An antibody Fv against the RelE toxin

The starting design is an antibody Fv that lies across a largely basic face of RelE, the mRNA-degrading toxin of the bacterial RelBE toxin-antitoxin system.

Target sequence: MVVQYNKKFLKDLSSLPKKDRDKIENFVFDEINQYNSSSEINKLEKLSGYQHYYKIRFGNFRIGIKLENESLTFERVLHRKEIYKLFP

Starting design: VH: EVQLVESGGGLVRPGRSLRLSCTVSGFTLSDFAMSWVRQAPGKGLEWISFILSKRNGGTKEYAASVKGRFTISRDDSKNIAYLQMNSLKTEDTAVYYCTRLDFGYDDDGPSLKIDVWGQGTTVTVSS VL: DIQMTQSPSSLSASVGDRVTITCRTSQDINYYLAWYQQKPGKAPKLLIFDADILHTGVPSRFSGSGSGTVFTLTISSLQPEDFAAYYCQQGSGNSITFGQGTRLEIK

Residues are numbered sequentially along each chain; H: and L: mark the binder's heavy and light chains, and target residues have no prefix. All structures and effects on binding are computed estimates, untested by experiment.

CDR-H1 rests against K46, and CDR-H2 follows the target loop from I41 to L44. CDR-H3 forms salt bridges with K23 and K55, while the light chain meets R62, R80, K81 and Y84. Each new design is compared with the baseline, the best one so far.

If H:Y105I is introduced, the predicted result is a large improvement in binding. The tyrosine, in CDR-H3, only grazes K43, E45 and R57. Isoleucine nestles against N42, and its backbone forms a hydrogen bond with K43. The smaller, branched side chain probably lets the two loops draw together. This design becomes the baseline.

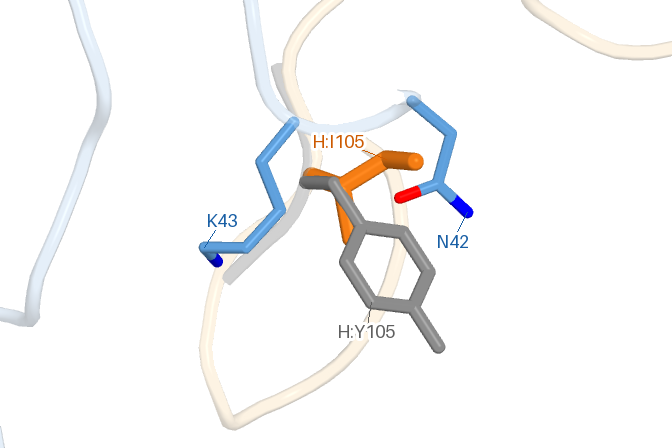
H:Y105I beside N42 and K43, with the old side chain gray, the new one orange and target residues blue. Here and below, any dashes link polar atoms that lie close in one sampled model; some don't hold up in repeat predictions, and the text doesn't count them.

In this binder, L:Y31F is predicted to boost binding. The CDR-L1 tyrosine lies against R80 and forms hydrogen bonds with R62 and the G59 backbone. Phenylalanine keeps only the R80 contact, so the contacts do not explain the gain; possibly the hydroxyl's bonds fail to repay the cost of shedding water. The substitution is carried forward.

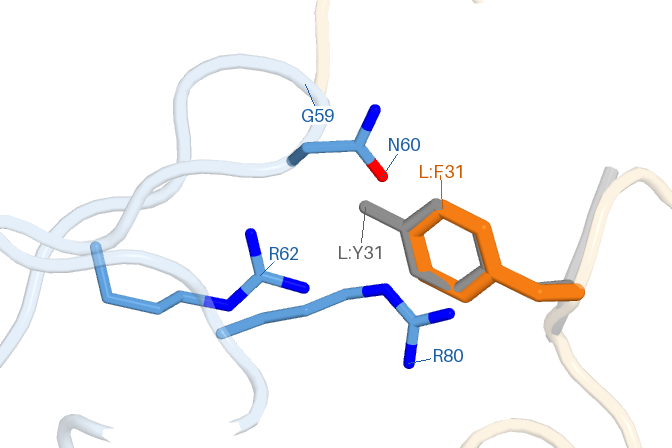
L:Y31F with G59, N60, R62 and R80.

As far as binding the target goes, H:G104R/H:D106E/L:Y32F/L:D50S is predicted to be highly detrimental. The complex cannot be modeled with confidence. In the baseline, H:G104 and L:Y32 make only glancing contact, H:D106 bonds to the G59 backbone, and L:D50 pairs with R62. Losing that salt bridge or crowding an arginine in near R57 could hurt, but the effects cannot be separated.

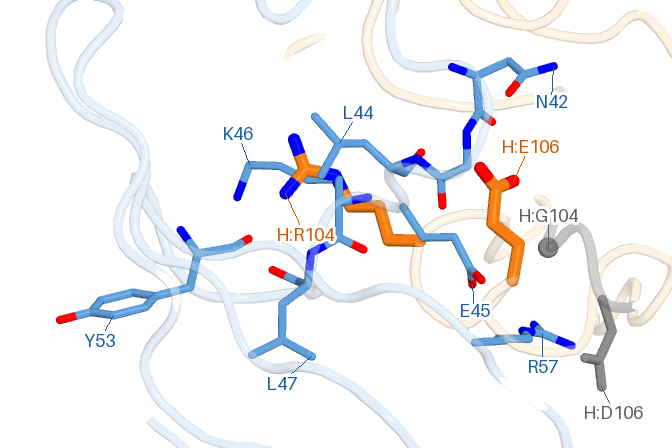
H:D106E and H:G104R, laid onto the earlier design's pose, near target residues N42 to L47, Y53 and R57.

With H:I105E, the computed verdict is a severe impairment of binding. No reliable pose emerges to replace the one in which isoleucine meets N42 and K43. Glutamate is costly to remove from water and may be repelled by E45. Since tyrosine also fares worse than isoleucine, the site seems to prefer a compact, nonpolar side chain.

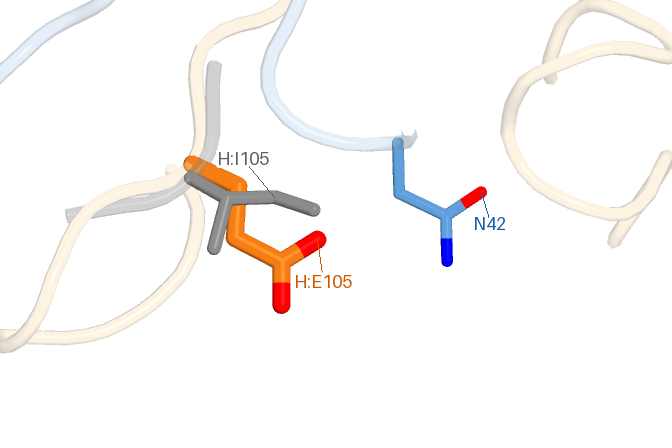
H:I105E beside N42.

The combination H:R100S/H:G104N/H:D106Q/L:F31Q is predicted to reduce binding sharply. Its placement on the target is uncertain. It alters the residues that bond to S48 and G59, replaces a flexible glycine and removes the ring lying against R80. Any of these might contribute.

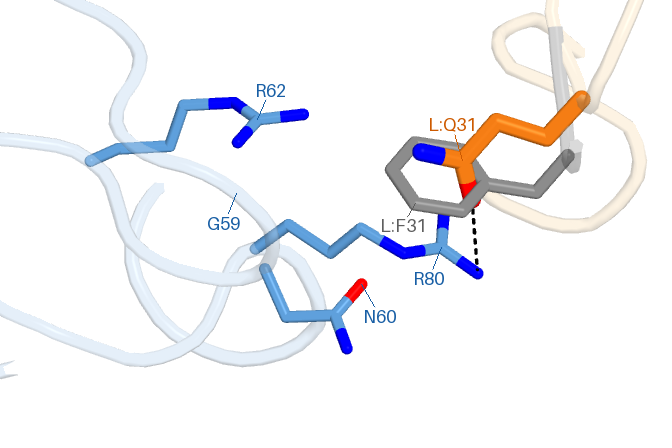
L:F31Q with G59, N60, R62 and R80.

For target binding, L:D50N is expected to be strongly detrimental. Asparagine retains this CDR-L2 position's backbone hydrogen bond with R80 but loses the salt bridge to R62. The two side chains are nearly the same shape, which suggests that the negative charge is what counts between these arginines.

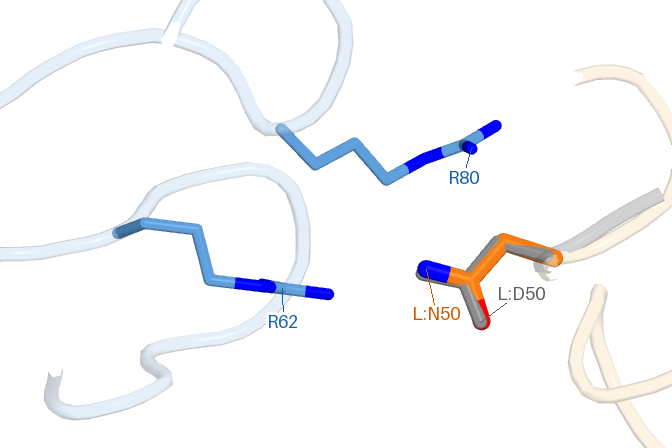
L:D50N with R62 and R80.

If H:D31E is introduced, the prediction is essentially no change in binding. The longer acid still rests against K46 and also reaches Y54, with which it forms a hydrogen bond. Elsewhere, H:R55 loses the baseline's bond to the S38 backbone, so gain and loss may cancel. The baseline keeps its aspartate.

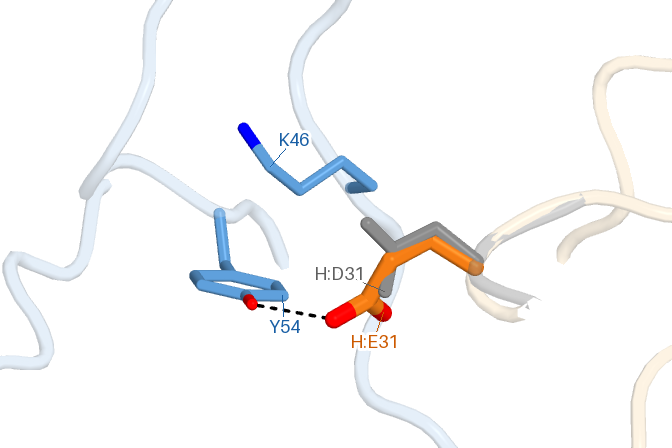
H:D31E with K46 and Y54.

In this binder, H:D31Y/H:F103Y/H:I105Y/L:F31Y greatly reduces predicted binding. The model yields no trustworthy arrangement. The design undoes both earlier gains, removes the acid beside K46 and adds a hydroxyl to a ring that only brushes E45 and R57. The reversions are plausible culprits, though neither is isolated here.

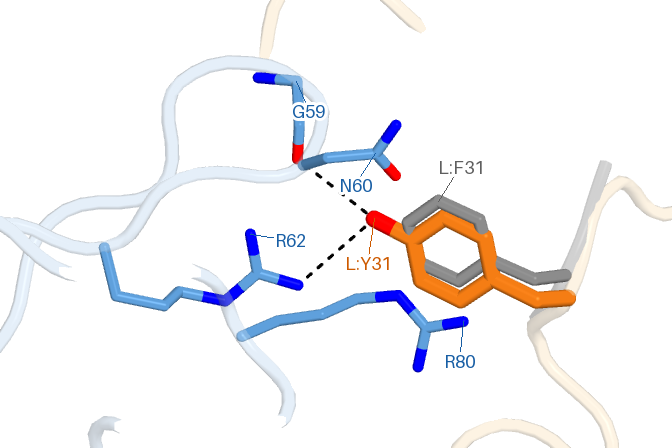
L:F31Y with G59, N60, R62 and R80.

As far as binding goes, H:F32E/H:R55N/H:R100S/H:I105N is also predicted to be very damaging. Its binding position is unresolved. All three heavy-chain CDRs lose side chains that touch the target: H:F32 at K46, H:R55 along I41 to L44, H:R100 at S48 and H:I105 at N42. The smaller or more polar replacements probably cannot fill the same space.

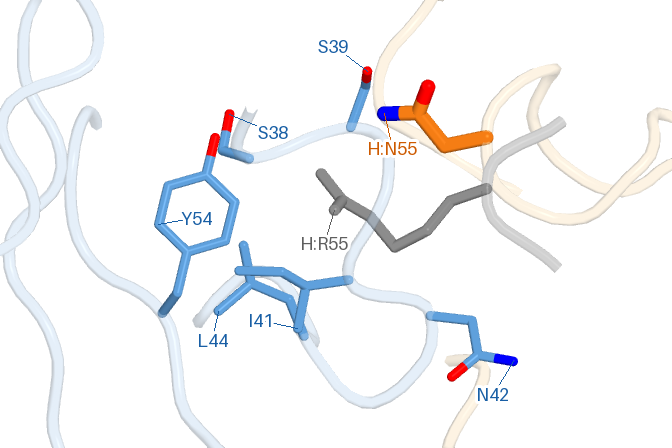
H:R55N with S38, S39, I41, N42, L44 and Y54.

With H:D31K, the modeled verdict is an impairment of binding. Lysine touches K46 just as aspartate does, but now two positive charges are neighbors. Repulsion is a likely explanation, consistent with the two acids performing alike here. The baseline stands.

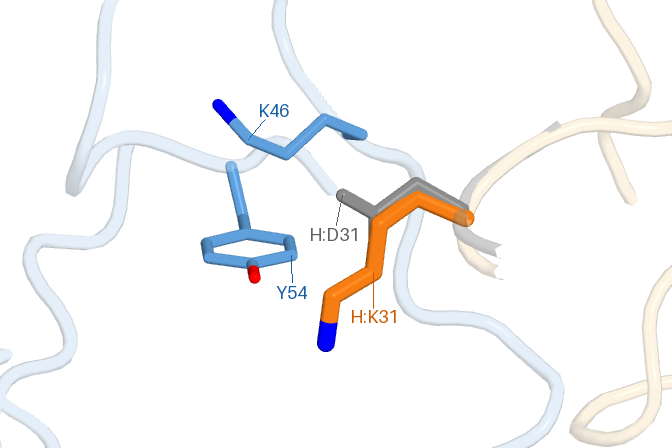
H:D31K with K46 and Y54.

The set H:N56E/H:F103L/H:G104I/L:I53L is predicted to weaken binding greatly. No dependable pose is found. In the baseline, H:N56 bonds to the N42 backbone, L:I53 sits against K81 and Y84, and H:F103 and H:G104 skim E45 and R57. Like the other designs that replace this glycine, it may strain CDR-H3, but the glycine is never changed alone.

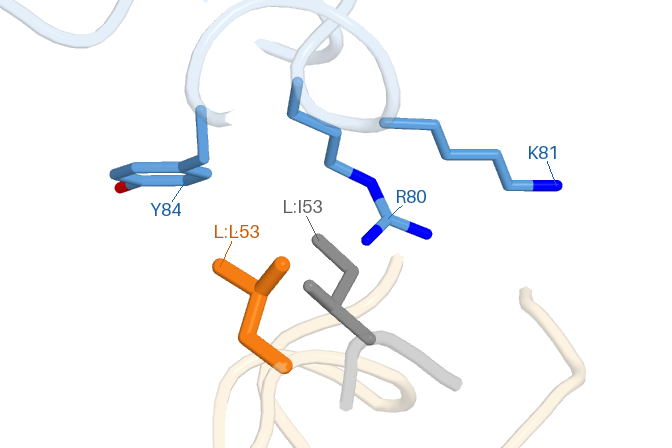
L:I53L with R80, K81 and Y84.

For binding the target, H:F103Y/H:D106N/H:L112Y/H:K113S is predicted to be beneficial. Serine removes the positive charge that H:K113 holds close to R57. H:N106 gives up the aspartate's bond to the G59 backbone and only brushes R57, while H:D107 now bonds to G59 instead. H:Y103 remains peripheral, and H:112 has no lasting target contact as either residue. Relief of repulsion is a reasonable guess, but the credit belongs to the group, which enters the baseline together.

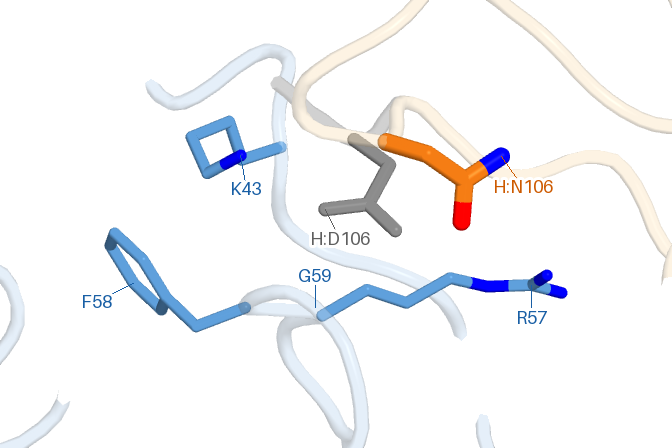
H:D106N with K43, R57, F58 and G59.

If H:N56R is introduced, the predicted outcome is a large impairment. Arginine keeps the bond to the N42 backbone and adds one to the L44 backbone; H:R55 also gains a bond to L44, and H:I105 reaches E45. However, H:F32 leaves K46, and H:R55 loses both its S38 bond and its close fit against I41. The longer side chain appears to shift the heavy chain out of a better position.

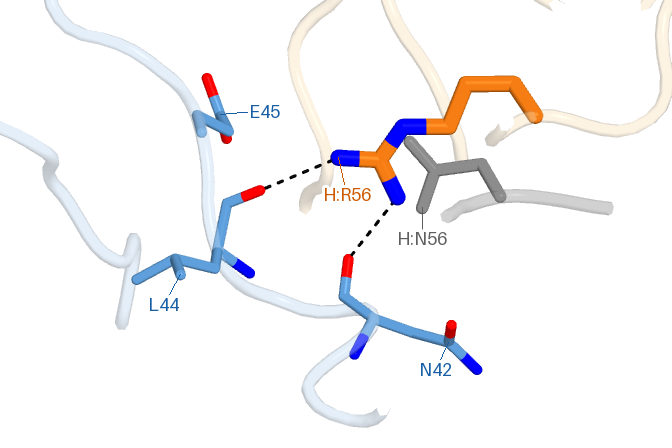
H:N56R with N42, L44 and E45.

In this binder, H:R55G is computed to reduce binding drastically. The arginine bonds to the backbones of S38 and I41 and lies along I41, N42 and L44, whereas glycine makes no stable contact. The links from H:F32 to K46, H:N56 to N42 and H:R100 to S48 also vanish. New contacts from H:I105 to E45 and H:D107 to K43 do not compensate, suggesting that the arginine anchors the surrounding interface.

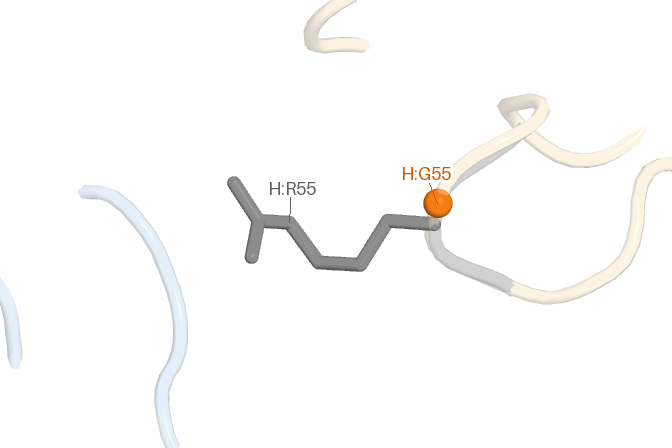
H:R55G, with the old binder laid onto the new pose and no target residue close enough to draw.

As far as binding the target goes, H:N56Y is predicted to be highly detrimental. Tyrosine leans against N42 and bonds to the N42 and L44 backbones, while H:I105 gains E45 and H:D107 pairs with K43. Yet H:F32 and H:R55 lose the same contacts as with H:N56R. A similar result from a neutral ring and a charged chain points to bulk as the problem.

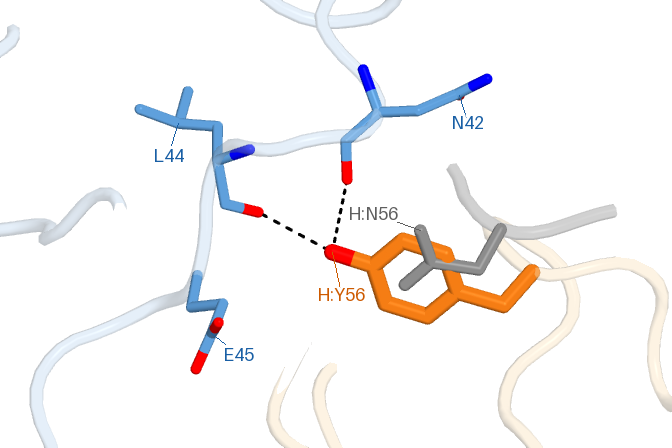
H:N56Y with N42, L44 and E45.

The best design overall carries H:F103Y/H:Y105I/H:D106N/H:L112Y/H:K113S/L:Y31F. It has a confidently modeled interface and is predicted to bind far better than the starting design.

Final design: VH: EVQLVESGGGLVRPGRSLRLSCTVSGFTLSDFAMSWVRQAPGKGLEWISFILSKRNGGTKEYAASVKGRFTISRDDSKNIAYLQMNSLKTEDTAVYYCTRLDYGINDDGPSYSIDVWGQGTTVTVSS VL: DIQMTQSPSSLSASVGDRVTITCRTSQDINFYLAWYQQKPGKAPKLLIFDADILHTGVPSRFSGSGSGTVFTLTISSLQPEDFAAYYCQQGSGNSITFGQGTRLEIK

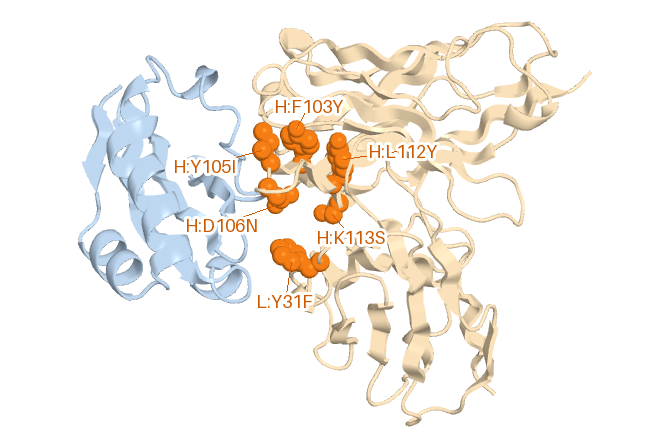
The whole final complex, with the target pale blue, the binder pale orange and side chains that differ from the start as orange spheres.

Against this target, the predictions favor a close fit along the I41 to L44 loop: arginine at H:55, a small asparagine at H:56 and a compact, nonpolar isoleucine at H:105. They also favor a negative charge at L:50 facing R62, phenylalanine over tyrosine at L:31 against R80, and either acid at H:31 beside K46. The best model further pairs H:D102 with K55 and R57, H:D107 with K23, and L:D52 with R80 and K81, and sets L:F49 and L:I53 against Y84, although none of these positions is varied alone.

The predictions argue against stripping the H:55 side chain, enlarging H:56, placing an acid at H:105 or neutralizing L:50. Positive charge is disfavored beside K46, and possibly beside R57. Extra hydrogen bonds do not ensure better predicted binding, especially when they come at the expense of existing contacts.